# Fitting a small helical binder around an exposed tyrosine

A tyrosine juts from a loop on the molybdopterin synthase sulfur carrier subunit from Halobacteriales. Beside it lie a short stretch of sheet, several arginines and the protein's C-terminal tail. This is the site for our 92-residue minibinder. All the structures and binding effects described here are inferred by computation, and none has been observed in an experiment.

The target sequence: MDESDSEEATTVELRFYAPFKDAVDQKSVAFELPDDATLSDALARAVEEYPDLDGKLVAEDGELSSGVRALHNGHARAEADTRLEDGDEVSFTTPIHGG

The starting binder: QKLKELAKKLFKKIKELKKALANGDEDFEELFEEVLQLLEQIILELNENGEDEVGGFSLKELQKFYRKFKSMYDNYEFFRRNGGFSFFFFFN

Here is the predicted structure of the unmutated complex.
Amino acid sequence: MDESDSEEATTVELRFYAPFKDAVDQKSVAFELPDDATLSDALARAVEEYPDLDGKLVAEDGELSSGVRALHNGHARAEADTRLEDGDEVSFTTPIHGG
Amino acid sequence: QKLKELAKKLFKKIKELKKALANGDEDFEELFEEVLQLLEQIILELNENGEDEVGGFSLKELQKFYRKFKSMYDNYEFFRRNGGFSFFFFFN
């Protein structure tokens, strides 16, 4: 009901396809993050809640696993230090056969 | 070259998805996800190459298609009942 409070919270939605979807029970999961959160912060939260993503989506150093690319709002690639804004969606893809 | 191959795969998969939805095929969910992943890969490649079109579609159009396909997939039962799949004719 309080729309002003929603503008102060940063809610980010992470979208998963196979194989990441198998580690998570949903097509996407929303996380409430600090206002200055980055993709790295979102990834840390995702692994905390869904440990099976560790080693699949996120490497041991907290970066995206090799070959995984993140698409920010369907617009452009996100990197670990990409700043996220309230209402953002990030999806993750892996190449299929040399892709 | 890579973009051309991805675009070819995308249009083939969209046709497969249209057929599956029309026939009530159980594999439609997998086909939706493949379409979305192909669109994501194309958008990522266009951005990384500094290009703004492939297959007669601009980057902006492809981004809009991605959002539309995503909405249809996330709300499949609603769009099925309300004719939302007419959007597929845009790709004919």

The binder's helix 2 runs from that tyrosine, the target's Tyr17, past its Leu71 to its Arg69 and Arg77. Helix 3 lies alongside, reaching the target's His75, Arg15 and Lys27. Each design is built on the best one so far, called the reference, and compared with it. Changes such as Q37D always refer to the binder.

## The face of helix 2

Design 1 combines Q37D, Q41F and E48Q. In the starting binder, Gln37 rests against the target's Tyr17, Gln41 hydrogen-bonds to the backbone of its Thr94, and Glu48 forms salt bridges with its Arg69 and Arg77.

These changes are predicted to make the binder far less sticky toward the target. No reliable bound arrangement emerges, so there are no new contacts to inspect. Phenylalanine cannot make the side-chain hydrogen bond, and glutamine lacks the charge for a salt bridge, but the blame cannot be divided.

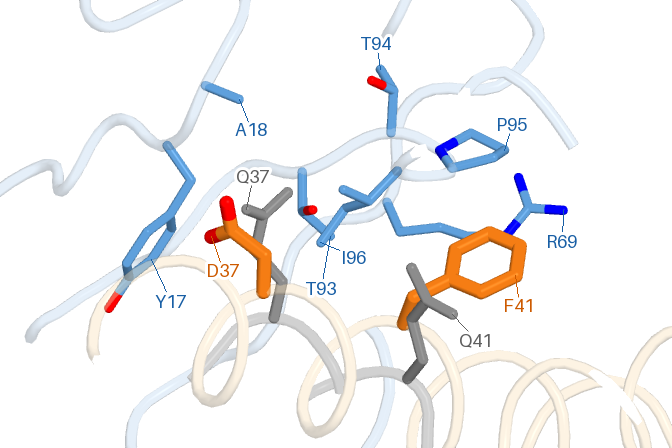
Q41F and Q37D near the target's Tyr17, Arg69 and Thr94, with old side chains in gray, new ones in orange and target residues in blue. In every panel, a dashed line is a polar contact in that particular model; the discussion ignores those that don't recur across predictions.

Design 2 tries L44N, E48W and Y73F. The binder's Leu44 sits against the target's Arg69, Leu71 and Arg77, with Glu48 pairing with both arginines. On helix 3, Tyr73 touches the target's Lys27 and makes a backbone hydrogen bond with it.

The set yields a much looser binder in the prediction, again without a dependable placement. Putting a small polar group on a greasy patch while removing a neighboring negative charge plausibly costs too much. We keep the starting reference.

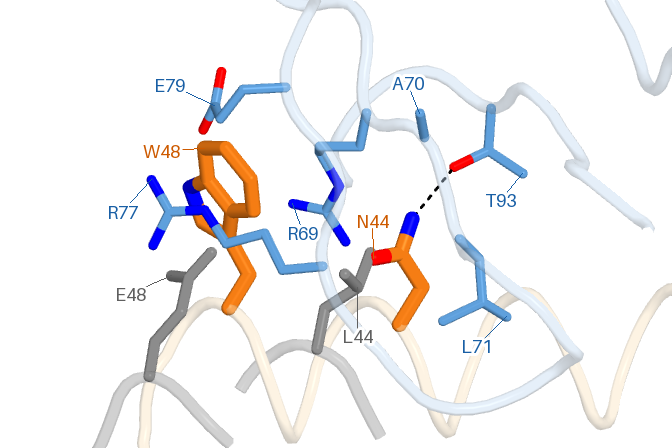
L44N and E48W beside the target's Arg69, Leu71 and Arg77.

Design 3 makes Q37D alone, at the glutamine lying against the target's Tyr17.

The change seems to hurt predicted binding. Aspartate still touches Tyr17, so the contacts offer little explanation. A short, charged side chain may be costly to shield from water beside an aromatic ring, and aspartate is also less comfortable in a helix. The loss is smaller than in design 1, suggesting that the other changes there added to the damage.

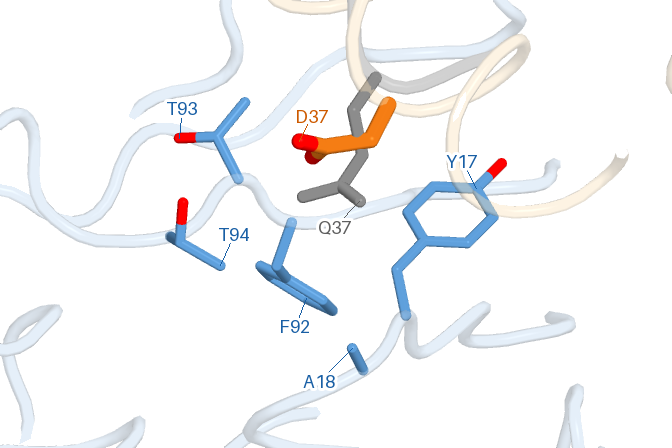
Q37D with the target's Tyr17, Ala18 and Thr93.

Design 4 brings E29I, L44M, E48M and K70L. The binder's Glu29 has no lasting contact, Leu44 and Glu48 face the target's Arg69 and Arg77, and Lys70 lies against the target's Arg15 while forming a salt bridge with its Glu89.

Carrying these changes, the binder is expected to interact far more weakly than the reference, and its position becomes uncertain. Trading charged partners for hydrophobic ones may suit this surface poorly. Every design so far that replaces Glu48 fares very badly, though that change is never made alone.

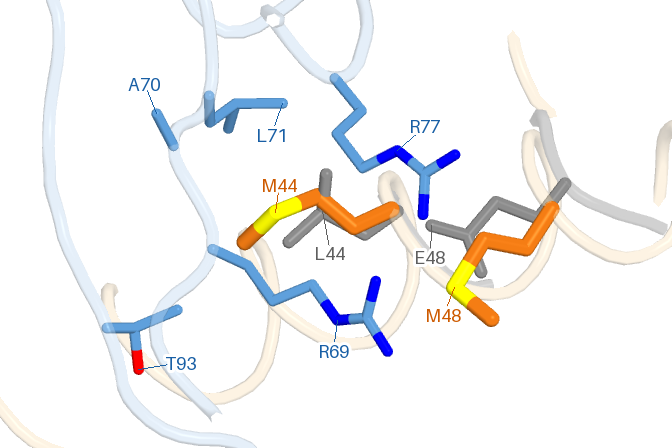
L44M and E48M near the target's Arg69, Leu71 and Arg77.

## From Tyr17 to the target's tail

Design 5 introduces L36I, Q37N and D74N. The binder's Leu36 and Gln37 both lean on the target's Tyr17, and Asp74 forms a salt bridge with its Arg15.

Once these are introduced, the modelled interaction weakens. Ile36 stays on Tyr17, but Asn37 leaves it and only grazes the target's Phe92 and Thr93. Asn74 keeps a hydrogen bond to Arg15 in place of the salt bridge. Elsewhere, the binder's Glu40 loses its hydrogen bond to Tyr17. A looser hold on that ring may contribute, and the reference stands.

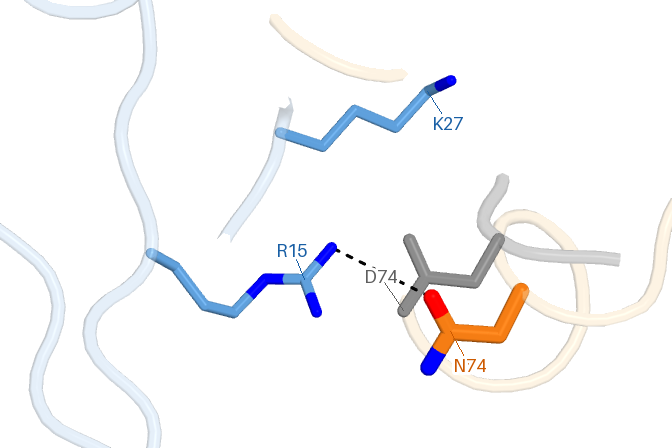
D74N with the target's Arg15 and Lys27.

Design 6 is Q41N alone. The binder's Gln41 hydrogen-bonds to the backbone of the target's Thr94, at the base of the tail.

In the model, Q41N renders the binder stickier toward the target. Asparagine keeps that bond, adds hydrogen bonds to the target's Arg69 and Thr93, and nestles against its Ile96. The binder's Leu6 also meets Ile96, although Glu48 loses its salt bridge with Arg77. The same amide on a side chain one carbon shorter apparently fits better between strand and tail. This design becomes the reference.

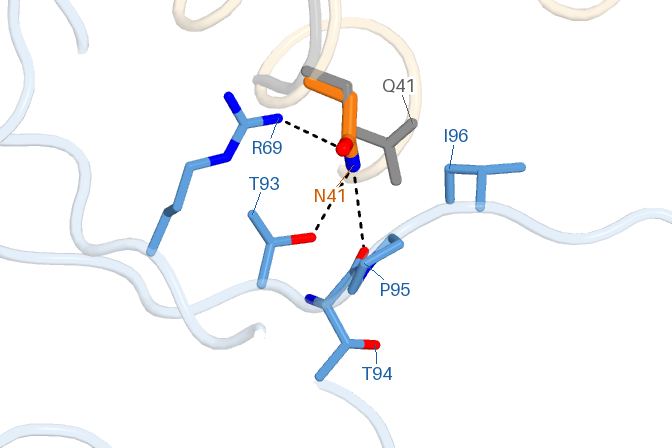
Q41N among the target's Arg69, Thr93, Thr94 and Ile96.

Design 7 adds E40M, L44F and K70E. The binder's Glu40 hydrogen-bonds to the target's Tyr17 and Ser91 and touches its Leu71. Leu44 covers the target's Arg69, Leu71 and Arg77, while Lys70 sits by its Arg15 and pairs with its Glu89.

Applied together, they yield a binder predicted to be tighter. Met40 gives up the hydrogen bonds but spreads across the target's Tyr17, Leu71, Ser91, Phe92 and Thr93. Phe44 lies against Arg69, Ala76 and Arg77, and Glu70 forms a salt bridge with Arg15 despite the like charge of Glu89 nearby. The binder's Gln37 also gains a hydrogen bond to Thr93.

Flexible methionine may fill this sheltered spot better than a charged group, and aromatic rings often pair well with arginine. No one change can claim the gain, and all three go into the new reference.

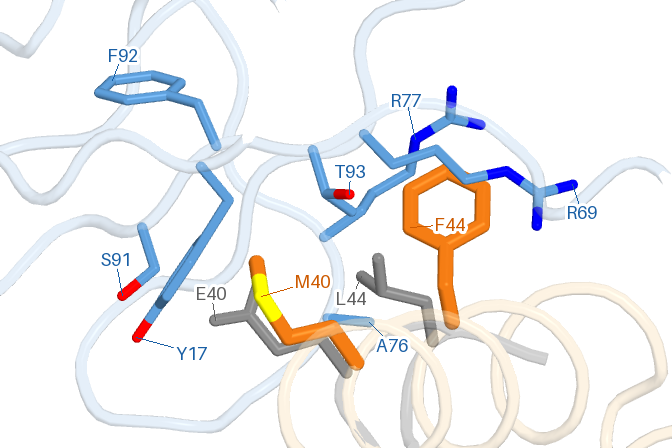
E40M and L44F with the target's Tyr17, Arg69, Arg77, Ser91 and Phe92.

## The rim and the surfaces beyond it

Design 8 makes F57Y in a binder loop, where Phe57 has no regular contact with the target.

The change seems to do nothing to predicted binding. Tyr57 also stays clear of the target, so its added hydroxyl has no partner there. We keep phenylalanine.

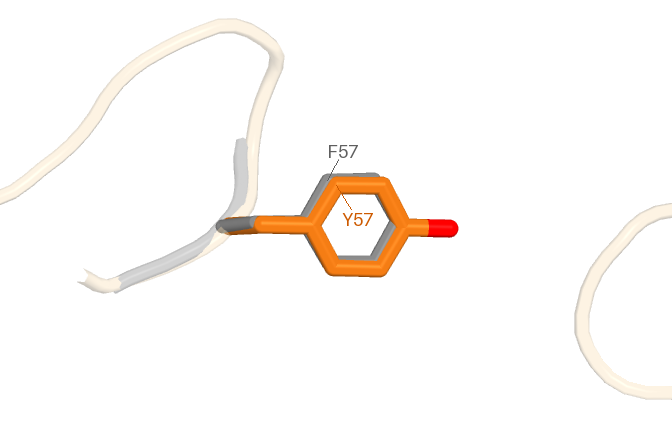
F57Y, with no target residue close enough to draw.

Design 9 combines K9M, Q37M, Y73F and D74T. The binder's Lys9 brushes the target's Ile96 and Gly98, and Gln37 touches its Tyr17 and hydrogen-bonds to its Thr93. Tyr73 rests on the target's Lys27, and Asp74 pairs with its Arg15.

With these changes, the computed interaction is weaker than the reference's. Met9 settles against Gly98 and Phe73 stays on Lys27. Met37 touches Tyr17 and Ala18 but loses the bond to Thr93, while Thr74 offers Arg15 only a hydrogen bond. Salt bridges from the binder's Glu29 to the target's Lys21, and from its Arg67 to the target's Glu89, also vanish. The added packing may not repay these polar losses.

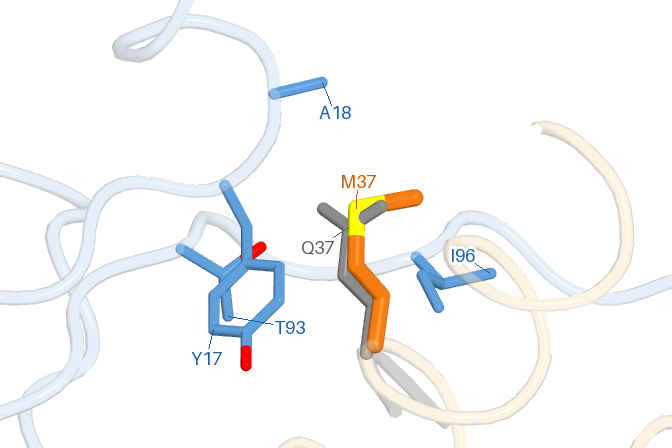
Q37M near the target's Tyr17, Ala18 and Thr93.

Design 10 tries Q63R. The binder's Gln63, on helix 3, touches and hydrogen-bonds to the target's His75.

With arginine in place, the predicted interaction persists essentially unaltered. Arg63 keeps both kinds of contact with His75 and also reaches the target's Gly74, bonding to its backbone. Either long polar side chain appears to serve at this edge, and glutamine stays.

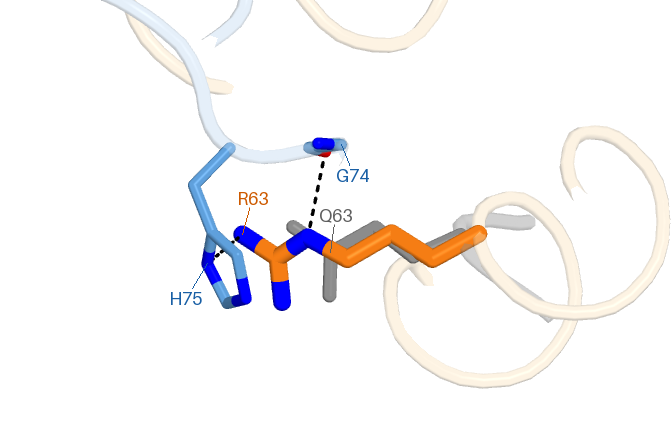
Q63R beside the target's Gly74 and His75.

Design 11 brings K2L, K12R, L36V and D74Q. In the reference, the binder's Lys2 and Lys12 have no consistent partners, Leu36 touches the target's Tyr17, and Asp74 forms its salt bridge with the target's Arg15.

The combination is predicted to make the binder stickier. Leu2 finds the target's His97, Arg12 remains unengaged, and Val36 stays on Tyr17. Gln74 gives up the salt bridge, lying along Arg15 and hydrogen-bonding to the target's Tyr17 and Ser28. The binder's Glu33 and Glu70 also gain contacts with Tyr17.

Glutamine may offer a reach that the shorter asparagine and threonine lacked at position 74, though none was tested alone. All four changes pass into the new reference.

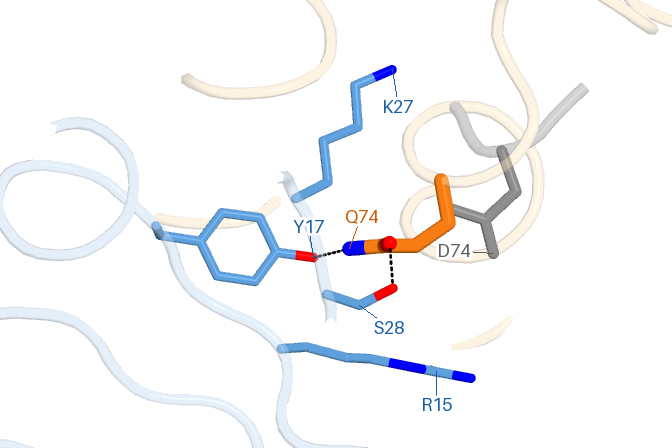
D74Q with the target's Arg15, Tyr17, Lys27 and Ser28.

Design 12 makes S86A in helix 4, where the binder's Ser86 has no stable contact with the target.

This yields a binder about equivalent to the reference in the prediction. Ala86 makes no lasting contact either, which probably explains the indifference, and serine is retained.

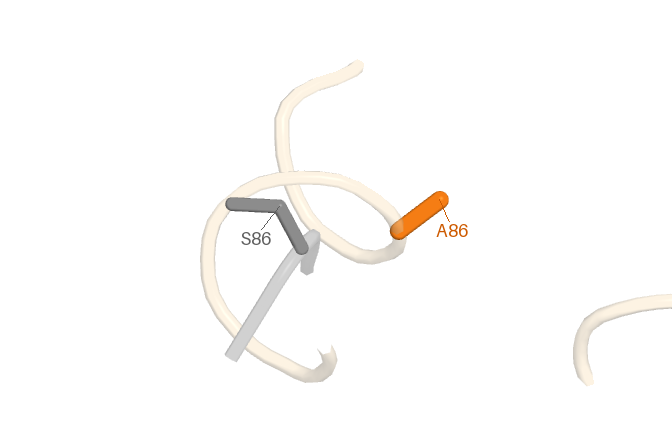
S86A, with no target residue within drawing range.

## The flanks of the two main helices

Design 13 introduces E5G, I43L, E45N and Y73M. The binder's Glu5 skims the target's Gly98, Ile43 sits on its Leu71, and Glu45 pairs with its Arg69. Tyr73 now lies against the target's Tyr17 and Lys27 and hydrogen-bonds to its Lys21.

These changes seem to hurt predicted binding badly. Gly5 and Leu43 keep their predecessors' contacts, but Asn45 hardly reaches Arg69, and Met73 holds Lys27 while losing Tyr17 and Lys21. The missing salt bridge and ring are both plausible causes, and glycine may also loosen helix 1. The reference stays.

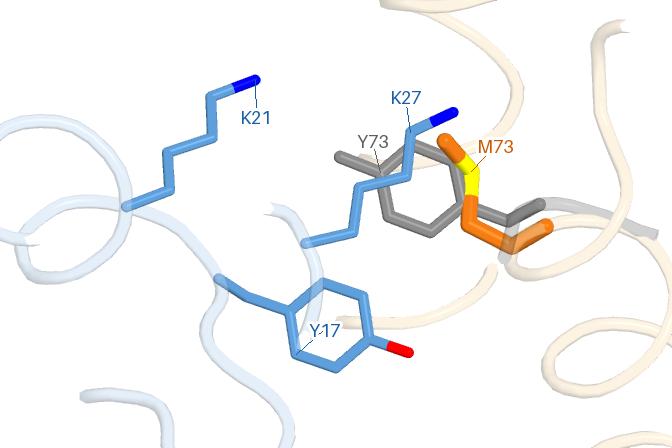
Y73M near the target's Tyr17, Lys21 and Lys27.

Design 14 combines K9I, Q37N, N41R and I43A. The binder's Lys9 hydrogen-bonds to the backbone of the target's His97, Gln37 engages its Tyr17 and Thr93, and Ile43 touches its Leu71. Asn41 bonds to the target's Arg69 and to the backbone at Thr94 and Ile96.

Carrying this set, the binder forms a far weaker predicted interaction, with no trustworthy bound position. Arginine at 41 would put bulk and positive charge beside Arg69, where a small amide fitted well. That is a reasonable suspicion, but the other changes could also remove useful contacts. None is kept.

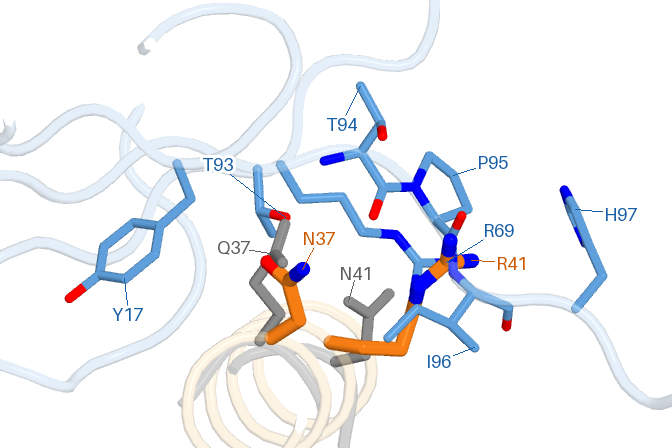
N41R and Q37N laid onto the reference's pose, near the target's Tyr17, Arg69, Thr93 and Thr94.

Design 15 isolates Y73F. The binder's Tyr73 touches the target's Tyr17 and Lys27, hydrogen-bonds to its Lys21, and has a backbone hydrogen bond with Lys27.

Once the hydroxyl is gone, the modelled interaction remains about the same. Phe73 rests against all three residues and keeps the backbone bond, losing only the bond to Lys21. The ring thus appears to matter more than its hydroxyl, and Y73F is unlikely to explain the losses in designs 2 and 9. Tyrosine remains in the reference.

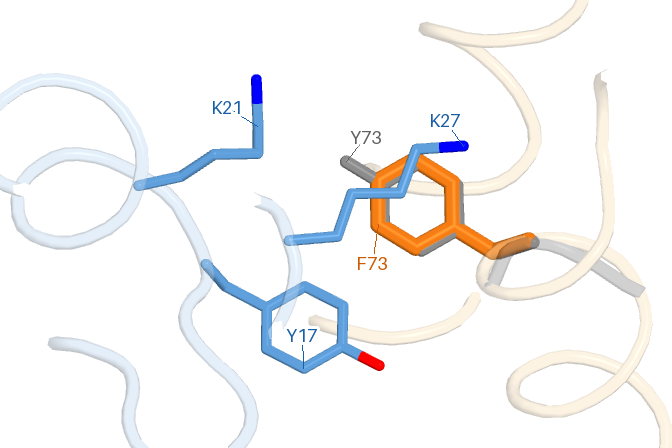
Y73F with the target's Tyr17, Lys21 and Lys27.

Design 16 joins E34K and K68I to Y73F. The binder's Glu34 and Lys68 have no steady partners, while Tyr73 sits among the target's Tyr17, Lys21 and Lys27.

The trio leaves the binder no more or less sticky, as far as the prediction can tell. Lys34 just reaches the target's Ile96, Ile68 stays away, and Phe73 behaves as before. The binder's Glu5 picks up contacts with the target's Gly98 and Gly99, but that tip of the tail may be too mobile to add much.

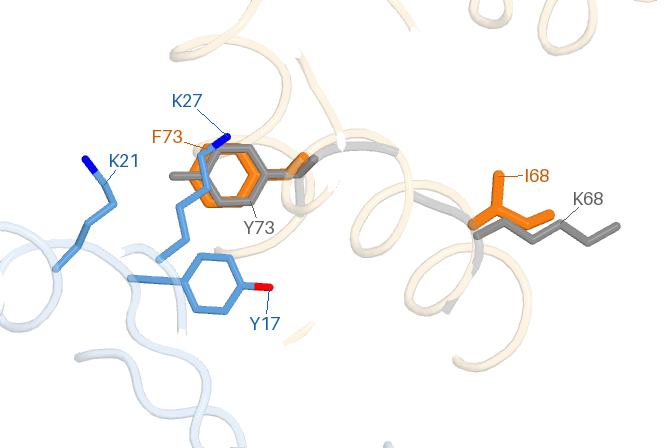
Y73F and K68I, with the target's Tyr17, Lys21 and Lys27 drawn.

## The whole interface

The best design overall is design 11, carrying K2L, K12R, L36V, E40M, Q41N, L44F, K70E and D74Q. It is predicted to bind far better than the starting binder, with a confidently modelled interface.

Its sequence: QLLKELAKKLFRKIKELKKALANGDEDFEELFEEVVQLLMNIIFELNENGEDEVGGFSLKELQKFYRKFESMYQNYEFFRRNGGFSFFFFFN

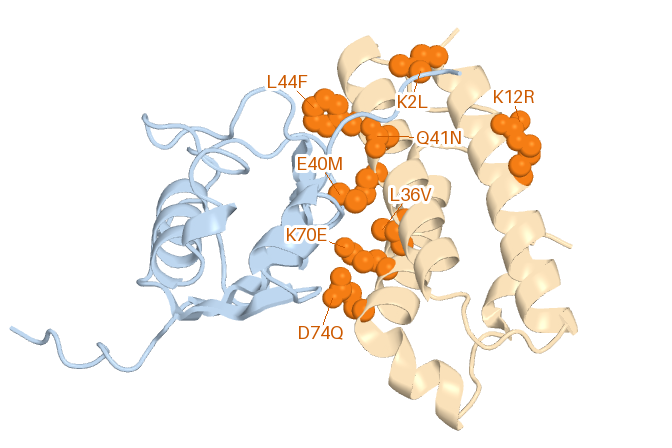
The final complex, with the target in pale blue, the binder in pale orange and side chains that differ from the start as orange spheres.

The predictions favor a binder that surrounds the target's Tyr17. That means hydrophobic side chains at binder positions 36 and 40, glutamine at 37, an aromatic ring at 73, and polar groups long enough to reach Tyr17 and Arg15 from 70 and 74. Toward the tail, they favor a small amide at 41, the only improvement traced to a single change, with leucines at 2 and 6 meeting the target's His97 and Ile96.

Around the target's Leu71, Arg69 and Arg77, the favored arrangement is isoleucine at 43, phenylalanine at 44 and glutamates at 45 and 48, though this evidence comes from grouped changes. The predictions argue against aspartate at 37 and, less directly, against bulky residues at 41 or removing those glutamates. The conservative swaps tried away from the target offer no predicted gain.